The target is NAD(P)H-dependent oxidoreductase subunit E from a Chloroflexota bacterium, possibly a single domain of it.

Target sequence: MHSEHGPHHGRGRSVTLTDQTRAAIQKLVSTYPERRTALLPALKLAQTDAGYLSREAIAEAADVVGVPHSAALELAEFYTMLHTEPVPPALVVVCAQLPCALRGAEELVRDLRAGLREQIGNGLVEIERTSECFGACHRAPMARVGATYCENLDQERRRTLIQELAKA

Starting minibinder sequence: SNRSEELFMVSVDLILDAFEIARKTDDPEIKKGKKEIKKLFGRMQDMIMNGEASDEEMEKLYDRMEETLDFIVDTYAEELENQ

Predicted complex (target, then binder):
Amino acid sequence: MHSEHGPHHGRGRSVTLTDQTRAAIQKLVSTYPERRTALLPALKLAQTDAGYLSREAIAEAADVVGVPHSAALELAEFYTMLHTEPVPPALVVVCAQLPCALRGAEELVRDLRAGLREQIGNGLVEIERTSECFGACHRAPMARVGATYCENLDQERRRTLIQELAKA
Amino acid sequence: SNRSEELFMVSVDLILDAFEIARKTDDPEIKKGKKEIKKLFGRMQDMIMNGEASDEEMEKLYDRMEETLDFIVDTYAEELENQ
């Protein structure tokens, strides 16, 4: 039996909506002519608290929208951008071998942590350094996100990367 | 496009109506209709996610979802009349 979220979140994580998120959903629903049309965007908003939708969060969102809990659950389970199970954090591995360190790896780590502070605090993103060679230090500063390499992370590219990861 | 995303968003009403009816009955034709409307919704979702949605194709899928829902509604109404 697993905790609500991965091992880095062993306790303290609410599985229900925060008051802030519940209020945001209520406001969102009020912008639609029919409340139930807001179900999908409401579920997307509910997912932002924990990076996935617990049974309890789905039920709360369904209550606000005015649909049966089972209908909301069924939709959440088959819409691929909604996660009904805890999602491991997006792991960003920054090359910190000496050649990469000389090209600004620590500045990259600092910028990523600053730009993703909320996501790191919520367990959606995790940033690590590695001394393992990526084999492309001439393209530093660089990082790996999952299996994808992000090279030549100048200011513009790291801003773009931060924006993409913040959507997770 | 904006039109395609709007069609997908409003298609949620169609699938919710289908789910509600399917929950109330074991009629095999309604179960088949539920499977079909879920399939159509999934195709719309795939097109949106892949960035391949055209307004014309999305409108065709939406129309088929409406037709499928109409079948489900009519079939259920006949069931209620025979109870």

All structures and outcomes here come from computation, and no affinity has been measured.

The first design puts arginine in place of Phe19, a residue of the binder's first helix that packs against the target's Ala71 and Glu74. Predicted affinity falls, and the binder no longer has a reliable placement. Although arginine could in principle pair with Glu74, a long, charged side chain may be a poor substitute for nonpolar packing here.

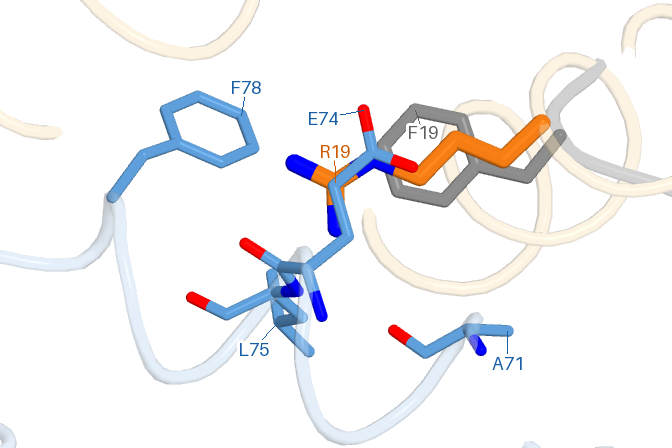
Arginine in place of Phe19, overlaid on the earlier pose near target Ala71, Glu74, Leu75 and Phe78, with the old side chain gray, the new one orange and the target's residues blue. Only one of the repeated predictions is pictured each time, with dashes for its possible hydrogen bonds; a bond that most other predictions lack is treated as absent in the text.

The next design has tryptophan in place of the binder's Glu20, which only grazes the target's Arg36. It comes out behind the starting sequence in the prediction, with no dependable pose. Trading an acid for a bulky ring probably removes a favorable charge near that arginine.

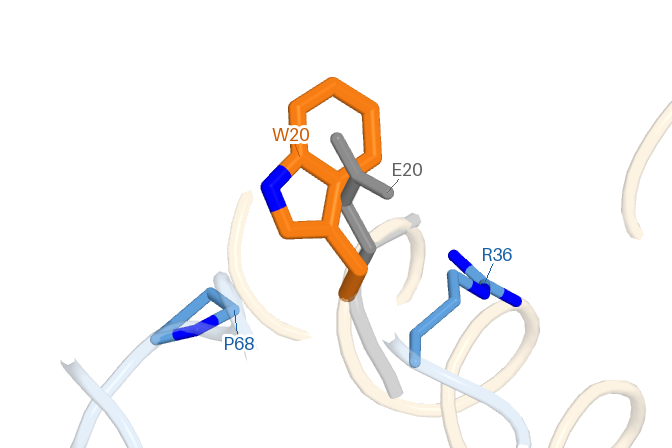
Tryptophan in place of Glu20, overlaid on the earlier pose beside target Arg36 and Pro68.

Tyrosine in place of the binder's Phe19 adds a hydroxyl to the ring that rests on the target's Ala71 and Glu74. Predicted affinity falls, and the docking becomes uncertain. The site may lack room for the extra atom or a partner for its polarity.

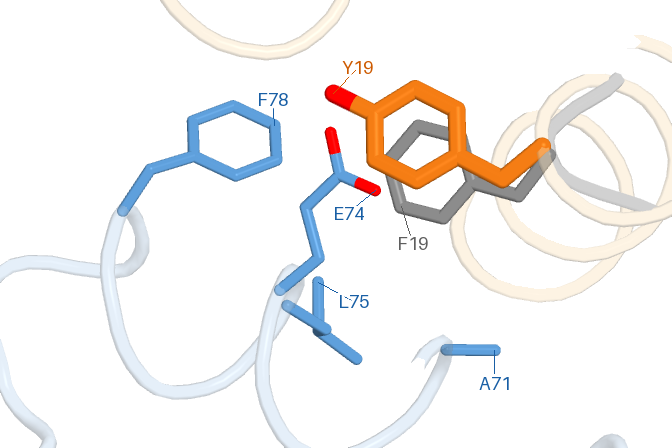
Tyrosine in place of Phe19, overlaid on the earlier pose among target Ala71, Glu74, Leu75 and Phe78.

On the binder's second helix, histidine in place of Phe41 alters a ring that packs against the target's Leu75 and Phe78. Predicted affinity is about the same, so the starting sequence remains the current lead. His41 keeps Phe78, leaves Leu75, and both packs against and hydrogen-bonds to the target's Tyr79. Elsewhere, the binder's Arg23 gains a salt bridge to target Glu74 while its Lys38 loses one. Binder Phe8 also loses target Tyr79, and binder Gln45 its hydrogen bond to target Thr80. Gains and losses appear to cancel.

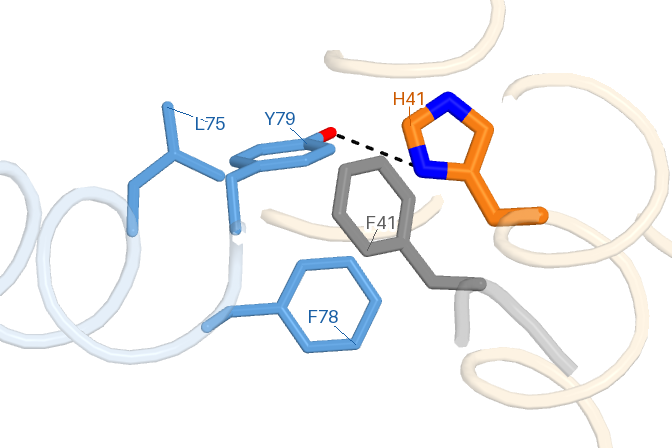
Histidine in place of Phe41, with target Leu75, Phe78 and Tyr79.

Two changes to the binder come together next: tryptophan in place of Phe8, which lies against the target's Leu40 and Tyr79, and valine in place of Arg23, which brushes its Pro68, Ser70 and Ala71. The pair comes out behind in the prediction and yields no trustworthy pose. Added bulk at position 8 or lost polarity at position 23 could be responsible.

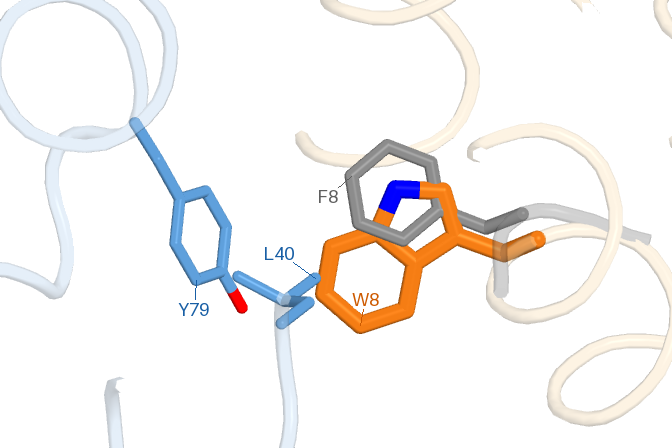
Tryptophan in place of Phe8, with target Leu40 and Tyr79.

Another design combines isoleucine in place of the binder's Val12, which touches target Leu40, with glutamate in place of its Leu16, which packs against target Arg36 and Leu39. Predicted affinity falls, and no convincing pose emerges. Burying a charge in a largely nonpolar patch seems the likelier cause, even with Arg36 nearby, but the two changes are not separated.

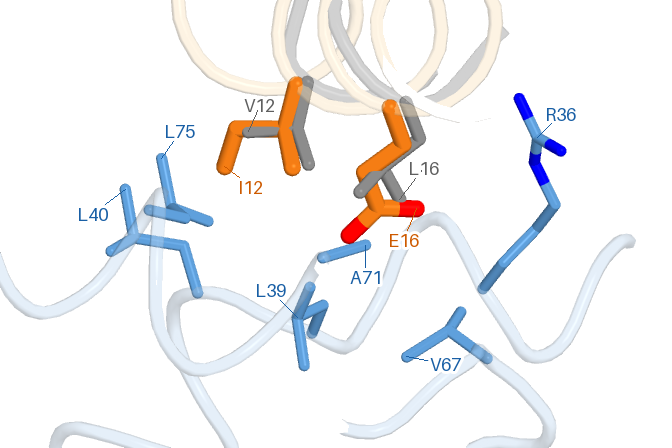
Isoleucine in place of Val12 and glutamate in place of Leu16, overlaid on the earlier pose with target Arg36, Leu39, Leu40, Val67, Ala71 and Leu75.

Isoleucine in place of the binder's Phe19 is then paired with glutamate in place of its Arg23. The old ring sits on the target's Ala71 and Glu74, and the arginine lightly touches Pro68, Ser70 and Ala71. Predicted affinity rises, and this design becomes the current lead with both changes. Ile19 keeps the ring's partners, while Glu23 hydrogen-bonds to target Ser70 despite lying near the like charge of Glu74. The binder's Glu20 now forms a salt bridge with target Arg36 and packs on Pro68, and its Phe41 reaches target Tyr79. The helix may seat better with a compact residue at 19 and a polar anchor at 23, though neither change can be credited alone.

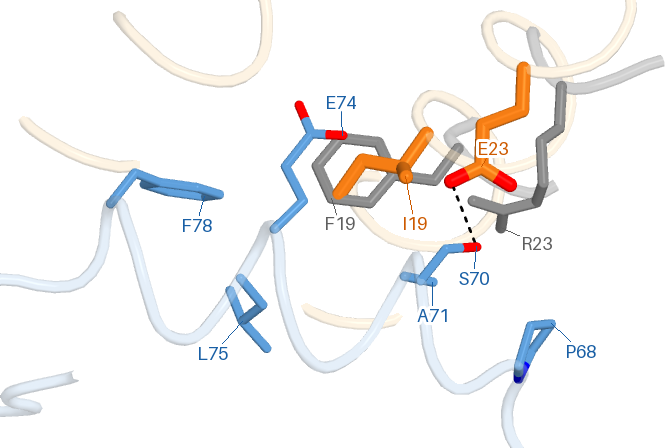
Isoleucine in place of Phe19 and glutamate in place of Arg23, with target Pro68, Ser70, Ala71, Glu74, Leu75 and Phe78.

The next change is proline in place of Asp13 in the binder's first helix. The aspartate lies close to the target's Glu34, a like charge, and in the starting design it also bonds to target Arg36 and Thr37. The design comes out far ahead in the prediction and takes over as the current lead. Pro13 packs against Glu34, Arg36 and Thr37. The binder's Met9 gains contact with target Tyr32 and Thr37, and its Ile15 with target Leu75. Proline usually strains a helix, but here relief of charge repulsion and a snug nonpolar fit seem to outweigh that cost.

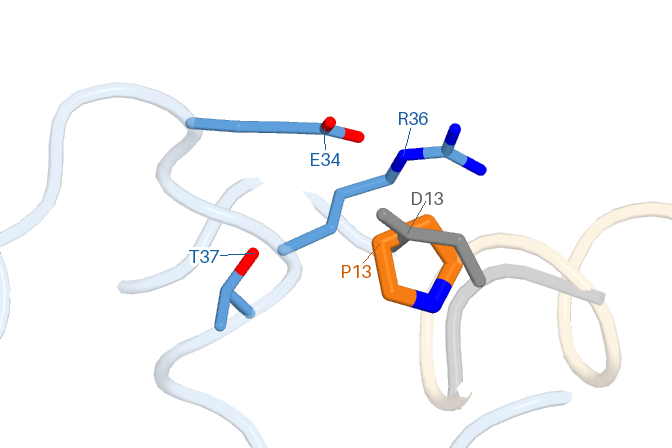
Proline in place of Asp13, with target Glu34, Arg36 and Thr37.

Aspartate in place of the binder's Pro13, which rests on target Glu34, Arg36 and Thr37, is combined with isoleucine in place of Met65, a third-helix residue with no steady target contact. Predicted affinity falls sharply. Asp13 makes a salt bridge and a backbone hydrogen bond with Arg36 and a hydrogen bond with Thr37. However, binder Phe8 loses target Leu40, and binder Met9 loses target Tyr32 and Thr37. Ile65 stays clear of the target. Given the preceding result, losing proline is the probable cause, which suggests that packing is worth more here than these polar bonds.

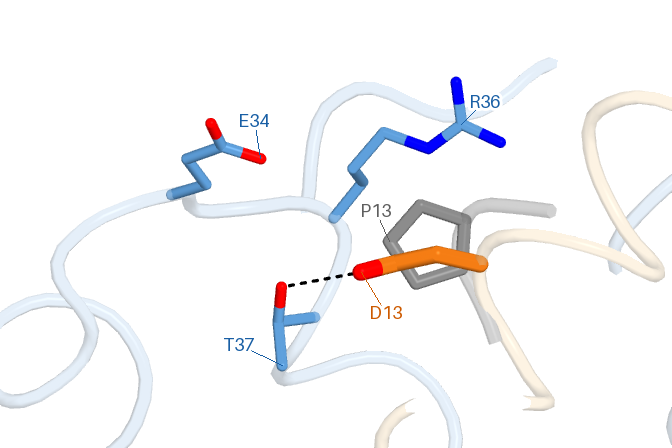
Aspartate in place of Pro13, with target Glu34, Arg36 and Thr37.

With histidine in place of the binder's Ile19, which packs on the target's Ala71 and Glu74, the design comes out behind the current lead in the prediction. His19 hydrogen-bonds to Ser70 and Glu74 and packs against Ser70 and Ala71. Meanwhile, binder Leu16 loses target Ala71, and binder Glu20 loses target Pro68. As with arginine and tyrosine, a polar group seems ill suited to this position, even when it finds partners.

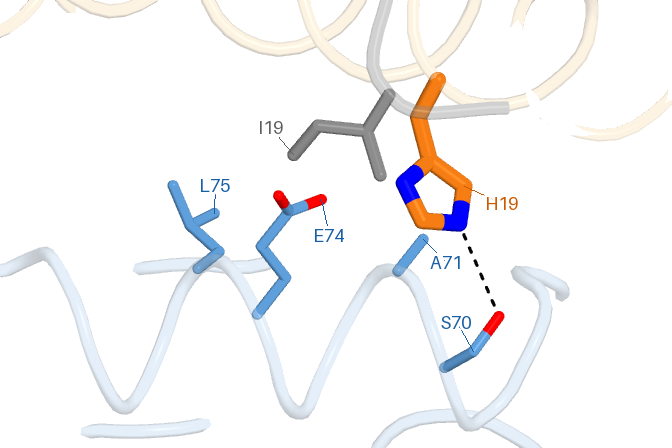
Histidine in place of Ile19, with target Ser70, Ala71, Glu74 and Leu75.

The following design has tryptophan in place of the binder's Phe8, which contacts target Leu40 and Tyr79, and phenylalanine in place of its Met9, which contacts target Tyr32, Thr37 and Pro41. Predicted affinity falls by a wide margin. Trp8 keeps the same partners, whereas Phe9 lies on Leu40 and Pro41, away from Tyr32 and Thr37. Further along, binder Ile15 parts from target Leu75, and binder Glu20 from target Pro68. The larger rings may shift the helix, though the share of each is unknown.

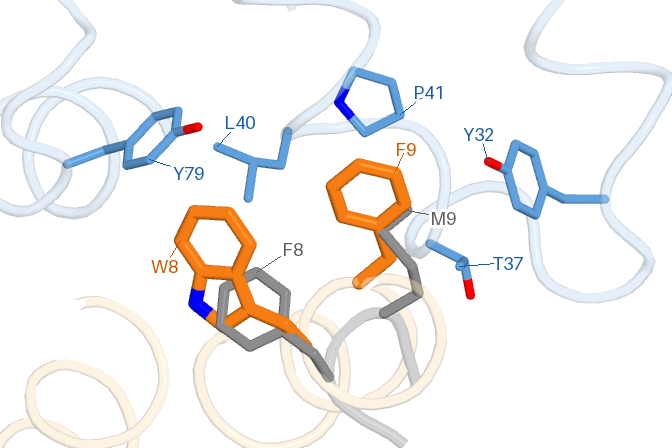
Tryptophan in place of Phe8 and phenylalanine in place of Met9, with target Tyr32, Thr37, Leu40, Pro41 and Tyr79.

Asparagine in place of Asp27 removes a charge from a binder loop residue that has no lasting contact with the target. Predicted affinity is essentially unchanged, and the current lead stays. Asn27 is likewise out of contact, which probably explains the indifference.

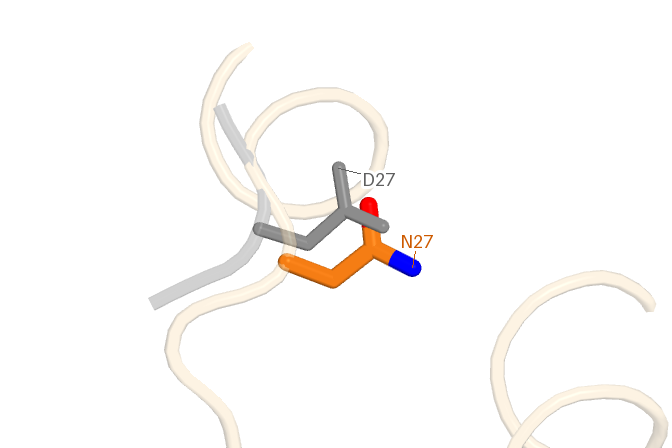
Asparagine in place of Asp27, with no target residue close enough to be drawn.

Next come arginine in place of the binder's Val12, which packs on target Leu40, and leucine in place of its Ile19, which packs on target Ala71 and Glu74. This design comes out far behind in the prediction, without a credible pose. Forcing a long, charged side chain against Leu40 is the more obvious suspect, although leucine's different branching may contribute.

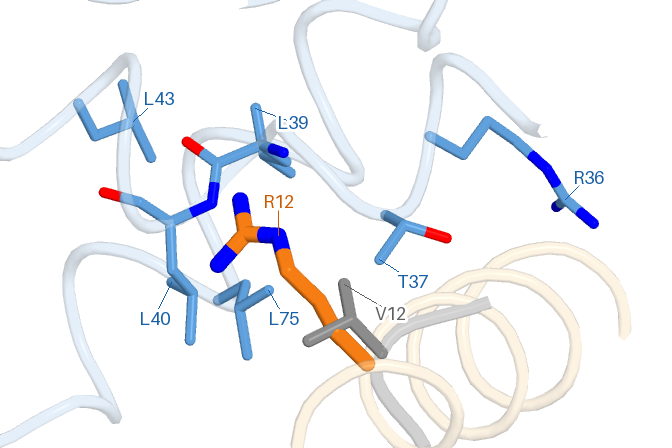
Arginine in place of Val12, overlaid on the earlier pose with target Arg36, Thr37, Leu39, Leu40, Leu43 and Leu75.

Tryptophan in place of the binder's Leu16 is tested with histidine in place of its Phe41. The leucine nestles among the target's Arg36, Leu39, Val67 and Ala71, and the phenylalanine meets Leu40, Leu75 and Phe78. Predicted affinity falls steeply, and the binder's position is left unresolved. Since His41 alone made little difference in the starting sequence, crowding by tryptophan is the likelier explanation.

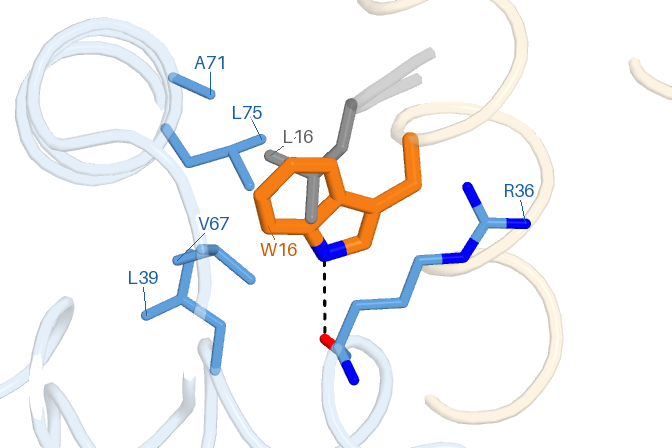
Tryptophan in place of Leu16, with target Arg36, Leu39, Val67, Ala71 and Leu75.

Glycine in place of Gln45 removes a side chain from the binder's second helix, where the glutamine packs on the target's Tyr79 and hydrogen-bonds to Thr80, including its backbone. Predicted affinity rises, making this design the current lead. Gly45 only skims Tyr79, and binder Ile15 loses its contact with target Leu75. The contacts do not explain the gain, but the hydrogen bonding to Thr80 appears dispensable.

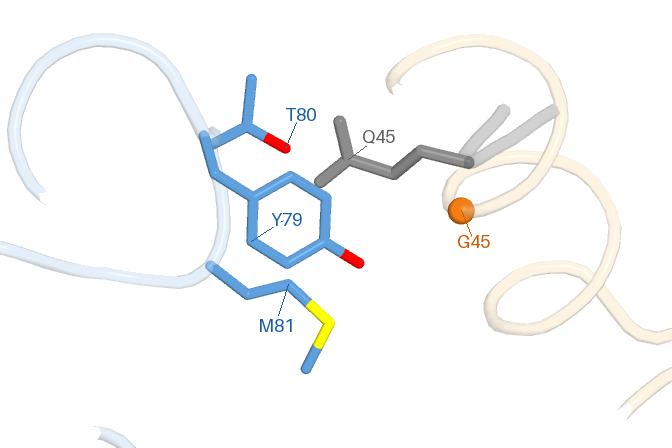
Glycine in place of Gln45, with target Tyr79, Thr80 and Met81.

A further design carries phenylalanine in place of the binder's Leu16, which touches target Arg36, Leu39 and Ala71, and glutamate in place of its Lys38, which forms a salt bridge with target Glu74 and packs on Phe78. It comes out far behind in the prediction, and no reliable pose is found. The ring may overfill the leucine's site, while the charge reversal would be expected to repel Glu74.

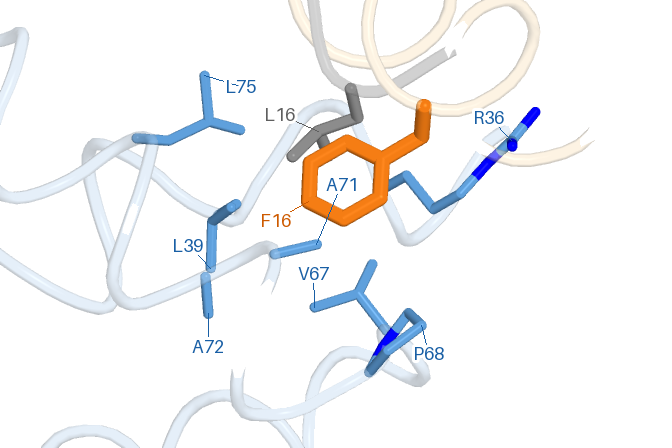
Phenylalanine in place of Leu16, with target Arg36, Leu39, Val67, Pro68, Ala71, Ala72 and Leu75.

Glutamate in place of the binder's Lys38, the partner of target Glu74 and Phe78, is then tested alone. Predicted affinity falls. Glu38 still packs on Phe78 but now sits near Glu74 as a like charge, so the cost is probably electrostatic. The pose survives and the drop is smaller than in the preceding design, suggesting that Phe16 adds a penalty of its own.

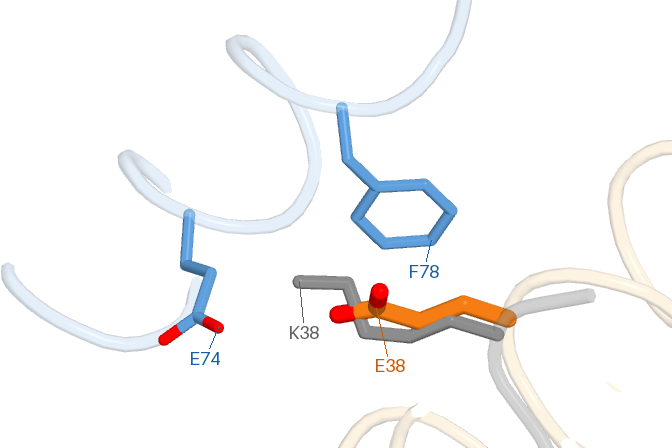
Glutamate in place of Lys38, with target Glu74 and Phe78.

The best design overall has proline in place of Asp13, isoleucine in place of Phe19, glutamate in place of Arg23 and glycine in place of Gln45. It comes out far ahead of the start in the prediction, and its interface is modelled with confidence.

Final sequence: SNRSEELFMVSVPLILDAIEIAEKTDDPEIKKGKKEIKKLFGRMGDMIMNGEASDEEMEKLYDRMEETLDFIVDTYAEELENQ

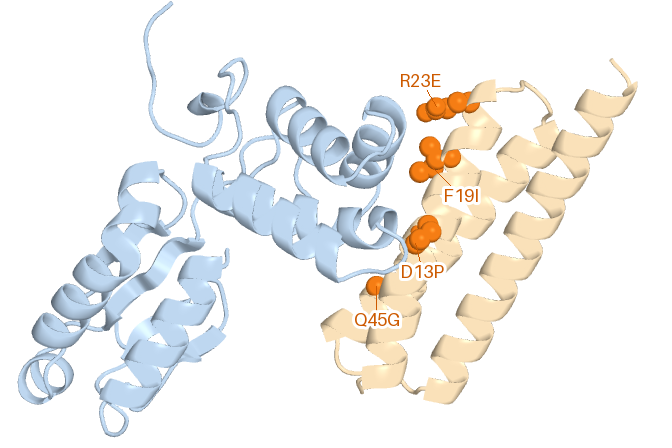
The whole final complex, with the target pale blue, the binder pale orange and the side chains that differ from the start as orange spheres.

For this target, the predictions favor a nonpolar stripe of closely fitting side chains on the binder's first helix. Phe8, Met9 and Val12 cover the target's Leu40, Pro41 and Tyr79, while Leu16 and Ile19 fill the stretch from target Leu39 to Ala71 and Glu74. Proline at position 13, against target Glu34, Arg36 and Thr37, gives the largest predicted gain of any single change. On the second helix, a ring at position 41 meets target Leu75, Phe78 and Tyr79, and Met49 rests on target Met81. Position 45 does better with glycine than with glutamine.

Around this core, the favored design sets binder Asp17 and Glu20 against target Arg36, and binder Lys34 and Lys38 against target Glu74, while binder Glu23 hydrogen-bonds to target Ser70. The predictions argue against polar side chains at position 19, tryptophan at 20, aspartate at 13 and glutamate at 38. Larger rings at 8, 9 or 16 and charges at 12 or 16 also look best avoided, though these appear only in paired changes.